# Nanobody substitutions at the surface of a Thermococcus endonuclease

The target was an endonuclease from Thermococcus.

Target sequence: MDILFDFEPETVRDEEDLEKQLYQYLKARLGSRVTRQYPAGDQKIDIAVDGRVGIEIKIAESRSKLQRLAGQVLDYVEYFDEVIAVILDVGANVDIDNYIKKLRQLGAEVVVLEGDIKRKGRSREIIIKDARRKIIIR

Starting nanobody, numbered sequentially along the chain: EVQLVESGGGVVQPGGSLRLSCVASRIPGDLNAMAWYRQTPGNQRDWLATIVRRRARNYADSVKGRFTVSRDNAKNTVYLQMNSLRPEDTALYYCRDVLGDYWGQGTLVTVSS

Backbone model:
Amino acid sequence: MDILFDFEPETVRDEEDLEKQLYQYLKARLGSRVTRQYPAGDQKIDIAVDGRVGIEIKIAESRSKLQRLAGQVLDYVEYFDEVIAVILDVGANVDIDNYIKKLRQLGAEVVVLEGDIKRKGRSREIIIKDARRKIIIR
Amino acid sequence: EVQLVESGGGVVQPGGSLRLSCVASRIPGDLNAMAWYRQTPGNQRDWLATIVRRRARNYADSVKGRFTVSRDNAKNTVYLQMNSLRPEDTALYYCRDVLGDYWGQGTLVTVSS
């Protein structure tokens, strides 16, 4: 069992930034075992490890985004031995605890990051708080 | 709209078995993730088991090894096989469409010594 400690994302603007940071973190440790945008039926999961562990990333800024994540997990559990949902909680009013429970009931592991949205010039940034989270790849 | 109807509840002795049924009346599409819950008076509903399509995905520790979830897609029915029943399993049992947030009205199971 591989254990990944101390993933410390920097400020992100969107899901793609967070995905790239996690990918780079995992790639540095696992090399060619890590793939971005890995095929799963007609979809692509954000990150796969050994084609066996699938990781999907979502910023929890609306209920519709969390509902889409739940639908994705429903599909991905058919293709991967493990599915990990990485959720960035930005304090939006989206009933996030309910969705975390749903995702776990569907068979996913859930990793929750917390962040604050800050304006920076013409764009937003999300400052990640207490970002050290264990990501366990079994 | 989805209607879910539970049945199969009743009174059973400790150590006994029951099979609950949940019939979905809505035509097929989005009932891919179904779950069973139970509720005792004065408490929140406790999740028990989830089935995604035809495969049981997870069980609560309190029922693992004793309860089995399954489904028959031809009948639009999800089952909960409950074995080795205990008095603490006495509850109102609900099925749920996880993604659509639809609930049935429940079926009562009483396990009495």

All structures and binding effects here are model predictions, and experiments might show otherwise.

## The CDRs along the target's helices

In trial 1, predicted binding after Arg57Leu and Asp101Asn deteriorated relative to the starting design, the initial reference. In CDR2, Arg57 had packed against target Val77, while Asp101 in CDR3 had formed a salt bridge with target Lys102. The variant could not be placed reliably. Neutralizing the aspartate may have been costly, but neither substitution was tested alone.

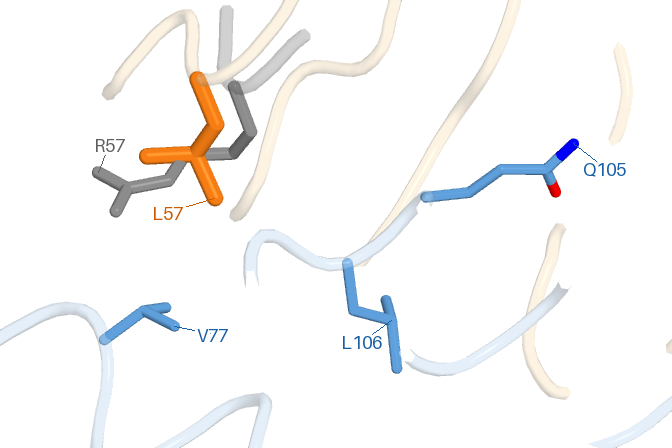
Arg57Leu near target Val77, Gln105 and Leu106, with the old side chain gray, the new one orange and target residues blue. These views use one predicted model apiece and draw its polar contacts as dashes; some don't hold up in repeat predictions, and the text doesn't count them.

Under Asn32Val, in trial 2, modelled binding was impaired. The CDR1 asparagine had rested against target Leu74, and no dependable binding mode emerged with valine. A hydrophobic neighbor might seem to suit leucine, so asparagine's shape or polarity probably mattered in a way the contacts did not reveal.

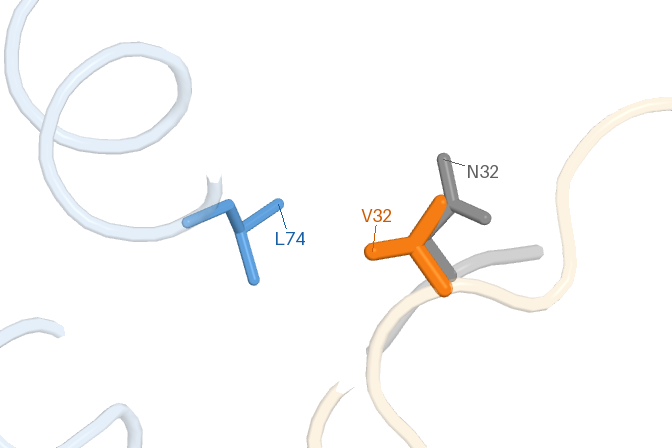
Asn32Val beside target Leu74.

Ala33Thr with Arg53Gly, trial 3, was a predicted loss for binding. Ala33 in CDR1 had only grazed target Leu74 and Leu106, while Arg53 in CDR2 had paired with target Asp75. The new complex was uncertain. Threonine added bulk and glycine removed the charge, and either could have been responsible.

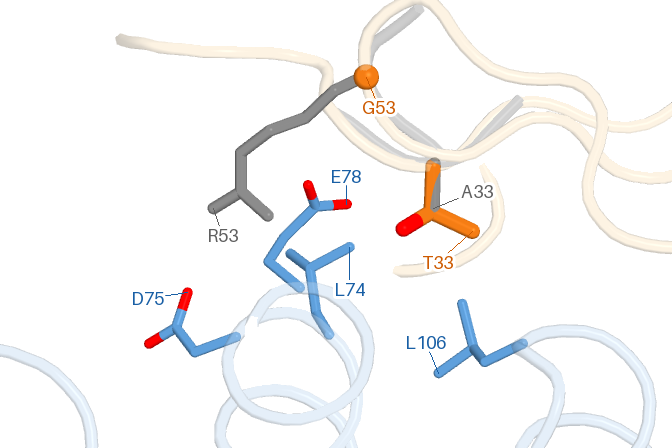
Arg53Gly and Ala33Thr laid onto the earlier pose, with target Leu74, Asp75, Glu78 and Leu106.

In trial 4, computed binding after Thr50Leu and Arg53His deteriorated sharply, leaving no credible pose. Thr50 in CDR2 had packed against target Gln105 and hydrogen-bonded to its backbone. Leucine lacks that hydroxyl, and histidine, shorter than arginine and mostly neutral, is a poor partner for target Asp75. The pair may therefore have removed both polar anchors.

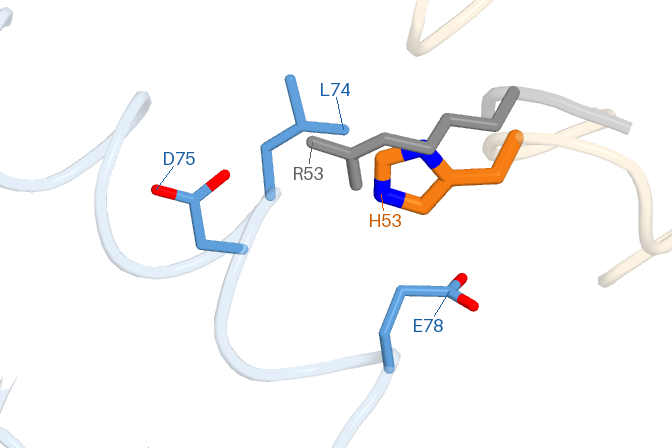
Arg53His near target Leu74, Asp75 and Glu78.

## CDR2 and its neighbors, from target Val77 to Gln105

Under Ala56Arg, in trial 5, predicted binding was preserved. The CDR2 alanine had made no consistent contact, whereas arginine packed against target Val77 and hydrogen-bonded to the backbone of Val77 and Phe80. Binder Val52 also reached target Val77, but binder Arg57 lost it, a trade that may explain the even result. The substitution was not kept.

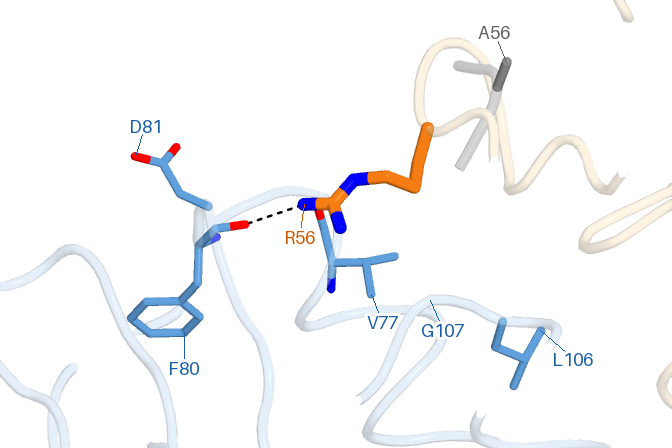
Ala56Arg with the old binder laid onto the new pose, near target Val77, Phe80, Asp81, Leu106 and Gly107.

Trial 6, combining Val52Thr, Arg53Phe and Asp101Tyr, was a loss for modelled binding. Val52 in CDR2 had sat against target Leu74 and Leu106, and threonine put a hydroxyl at that nonpolar position. Neither aromatic residue could reproduce the salt bridges to target Asp75 and Lys102. With no reliable structure, the three effects could not be separated.

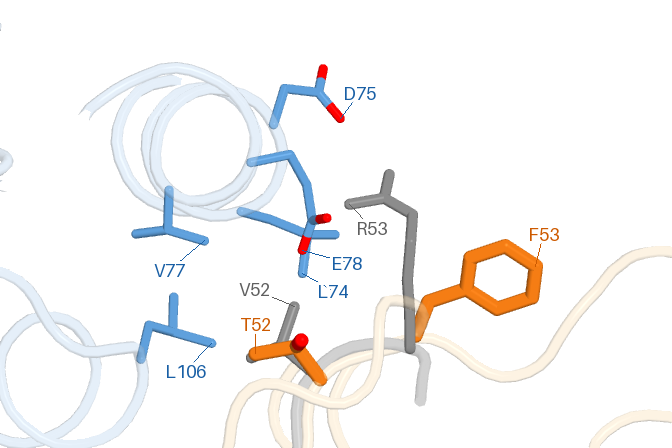
Val52Thr and Arg53Phe laid onto the earlier pose, with target Leu74, Asp75, Val77, Glu78 and Leu106.

In trial 7, predicted binding after Asn32Phe, Val52Ala and Arg53Gly deteriorated greatly. The binder gained a bulky ring where it had met target Leu74, had less side chain to offer both target leucines, and lost its partner for Asp75. Any of these could have contributed, and the model settled on no clear arrangement.

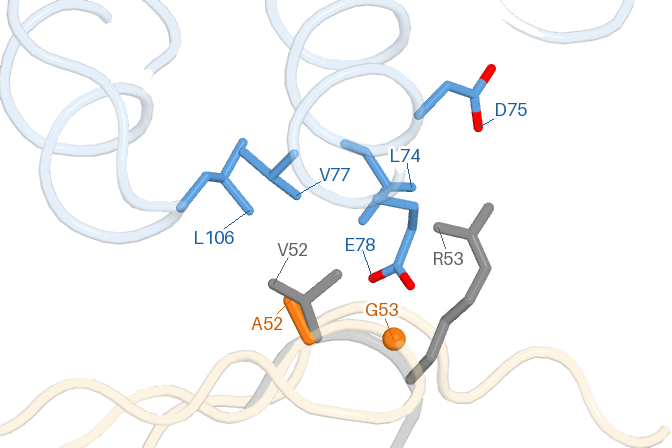
Val52Ala and Arg53Gly laid onto the earlier pose, with target Leu74, Asp75, Val77, Glu78 and Leu106.

Under Thr50Ser, in trial 8, computed binding was comparable to the reference. Serine kept the hydrogen bond to the backbone of target Gln105 but lost the packing, suggesting that threonine's methyl group was dispensable. Binder Arg53, Arg54 and Arg96 gained contacts with target Leu74, Glu78 and Gln105, respectively, while binder Val52 left Leu74 and Arg57 left Val77. The reference stayed unchanged.

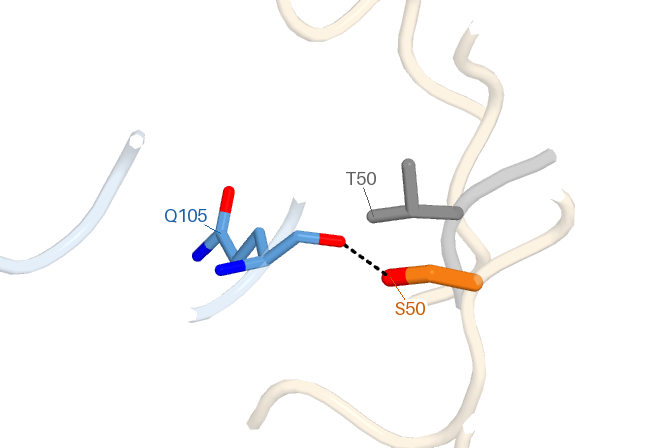
Thr50Ser beside target Gln105.

Ala33Gly with Ala56Arg, trial 9, was a predicted gain for binding and became the reference. Arg56 again engaged target Val77 and the Phe80 backbone, with binder Val52 replacing Arg57 against Val77. Gly33, like alanine, only brushed target Leu74 and Leu106, but binder Tyr37 now packed against target Gln105 and binder Val98 against Leu106. Because Ala56Arg alone had been neutral, glycine appeared to make the difference, at least in this pairing, perhaps by letting the surfaces settle closer.

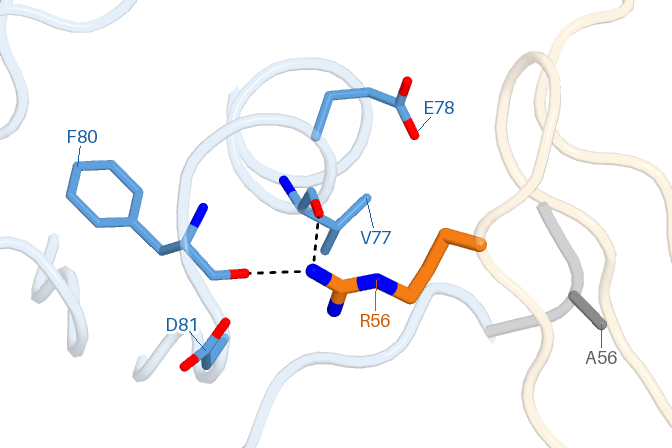
Ala56Arg with the old binder laid onto the new pose, near target Val77, Glu78, Phe80 and Asp81.

## CDR3 near target Gln67 and Gln105

In trial 10, modelled binding after Gly100Tyr improved, and the substitution joined the reference. Glycine had made no lasting contact, and tyrosine only skimmed target Gln67. Elsewhere, binder Arg53 gained packing against target Leu74 and binder Tyr37 lost its packing against Gln105. These contacts explained little, although replacing a flexible glycine may have steadied CDR3.

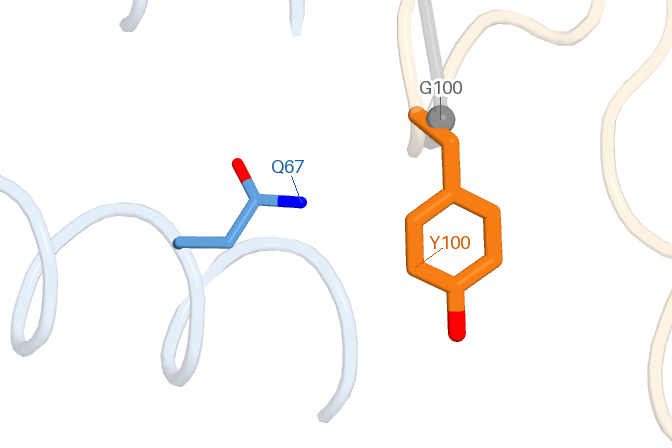
Gly100Tyr beside target Gln67.

Under Arg96Lys, in trial 11, predicted binding was improved, and lysine was carried forward. In the reference, Arg96 had hydrogen-bonded to target Gln105. Lysine hardly reached that residue, but binder Val98 now packed against it. The slimmer side chain may have made room for packing worth more than the lost bond.

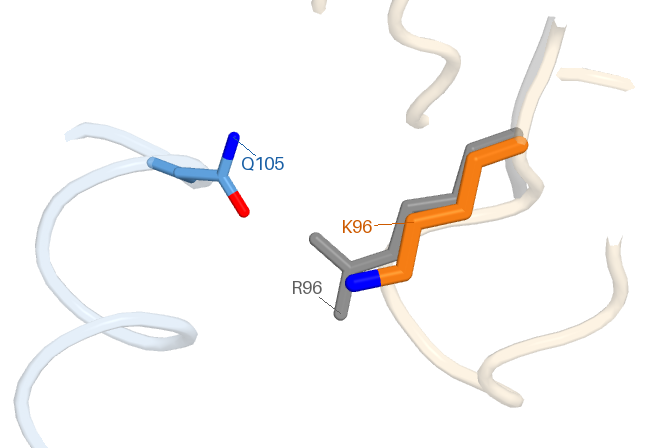
Arg96Lys beside target Gln105.

## The face opposite target Leu74 and Leu106

Trial 12, with Gly33Pro, Val52Leu and Val98Tyr, was a large loss for computed binding. Gly33 had lain at the edge of contact with both target leucines, Val52 had packed against target Leu106, and Val98 against Gln105 and Leu106. All three residues grew, and proline also restricts the backbone. Crowding was plausible, but there was no trustworthy pose to confirm it.

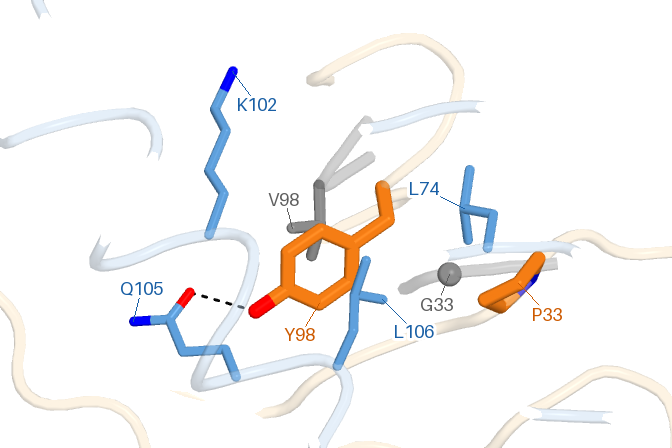
Val98Tyr and Gly33Pro near target Leu74, Lys102, Gln105 and Leu106.

In trial 13, predicted binding after Gly33Asp deteriorated severely, and the binder's placement became uncertain. This single substitution put bulk and charge where glycine had faced target Leu74 and Leu106. Leucines cannot compensate a carboxylate for the water it sheds, so both size and polarity probably counted against it.

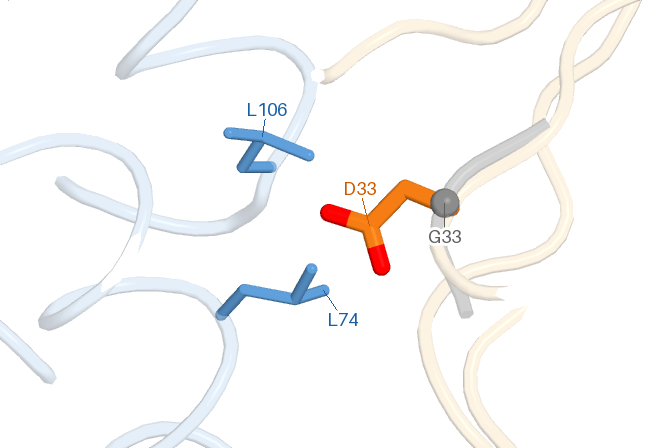
Gly33Asp laid onto the earlier pose, with target Leu74 and Leu106.

Under Asn32Ile and Gly33Glu, in trial 14, modelled binding was heavily impaired, with no convincing complex. Isoleucine replaced the asparagine resting on target Leu74, and glutamate again brought an acid toward the two leucines. The result agreed with the single substitutions in trials 2 and 13, without showing which position mattered more.

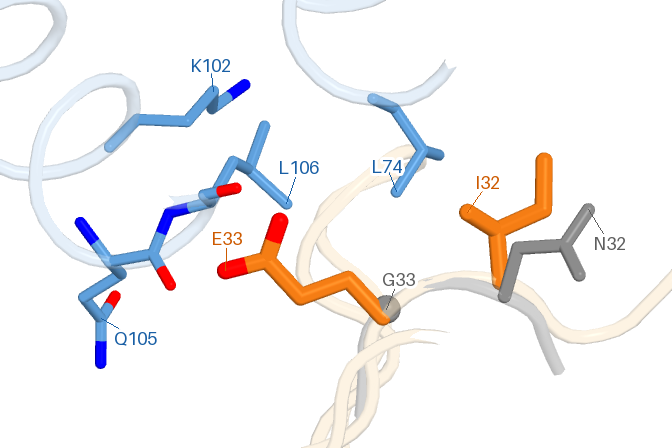
Asn32Ile and Gly33Glu laid onto the earlier pose, with target Leu74, Lys102, Gln105 and Leu106.

## CDR2 beside the target's Phe80 loop

Thr50Ser, Arg56Pro and Asn58Val together, in trial 15, were a predicted gain for binding and were kept. Binder position 50 only lightly touched target Gln105 before and after, and position 58 made no regular contact with either residue. Proline gave up Arg56's packing against target Val77, but binder Arg55 took it over and hydrogen-bonded to the backbone of Val77 and Phe80. Proline may have shaped the loop to present Arg55, although no substitution could be credited individually.

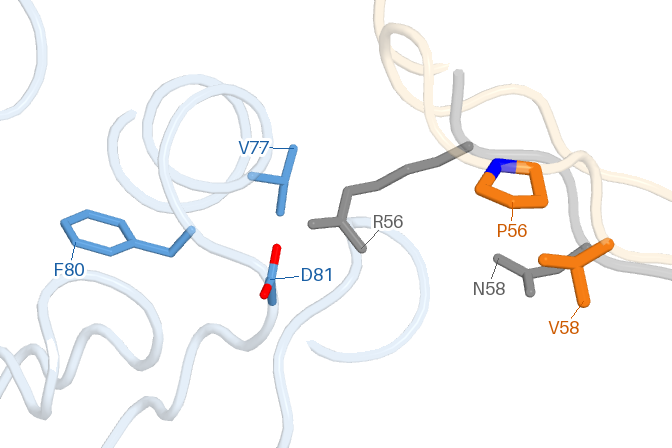
Arg56Pro and Asn58Val near target Val77, Phe80 and Asp81.

## What the target wants from a binder

The best design came from trial 15 and carried Ala33Gly, Thr50Ser, Ala56Pro, Asn58Val, Arg96Lys and Gly100Tyr. Its predicted binding was far better than the starting design's, and its interface was modelled with confidence.

Final sequence: EVQLVESGGGVVQPGGSLRLSCVASRIPGDLNGMAWYRQTPGNQRDWLASIVRRRPRVYADSVKGRFTVSRDNAKNTVYLQMNSLRPEDTALYYCKDVLYDYWGQGTLVTVSS

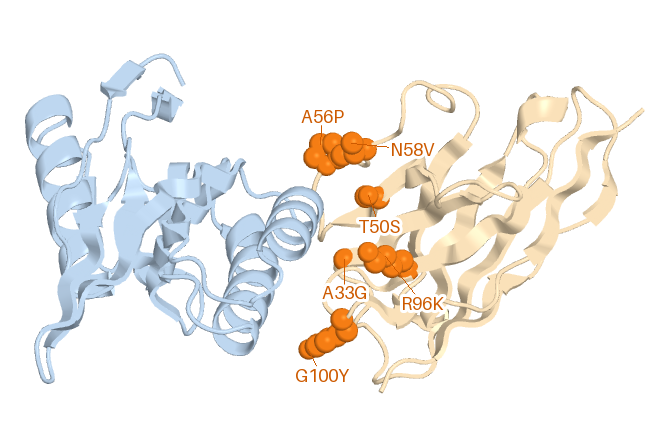
The final complex, with the target pale blue, the binder pale orange and side chains that differ from the start as orange spheres.

The predictions favored compact nonpolar side chains against the target's helices. Binder Val52 and Val98 covered target Leu106, while Leu99 packed against Ala70, Gly71 and Leu74 and used its backbone to hydrogen-bond to Gln67 and Lys102. Asparagine was preferred at binder position 32 and glycine at 33.

Around this patch, they favored complementary charges and hydrogen bonds. Binder Arg53 paired with target Asp75, Arg54 with Glu78, and Asp101 with Lys102. Binder Arg55 bonded to the target backbone at Val77, Phe80 and Asp81, and framework Tyr37 to Gln105. Lysine at binder position 96 and tyrosine at 100 helped despite little direct contact, and a small hydroxyl side chain was acceptable at 50.

The predictions argued against bulk or acidity at binder position 33 and hydrophobic replacements at 32. Every variant that replaced Val52, Arg53 or Asp101 also fared worse, though always alongside other substitutions, so the case for keeping each was less direct.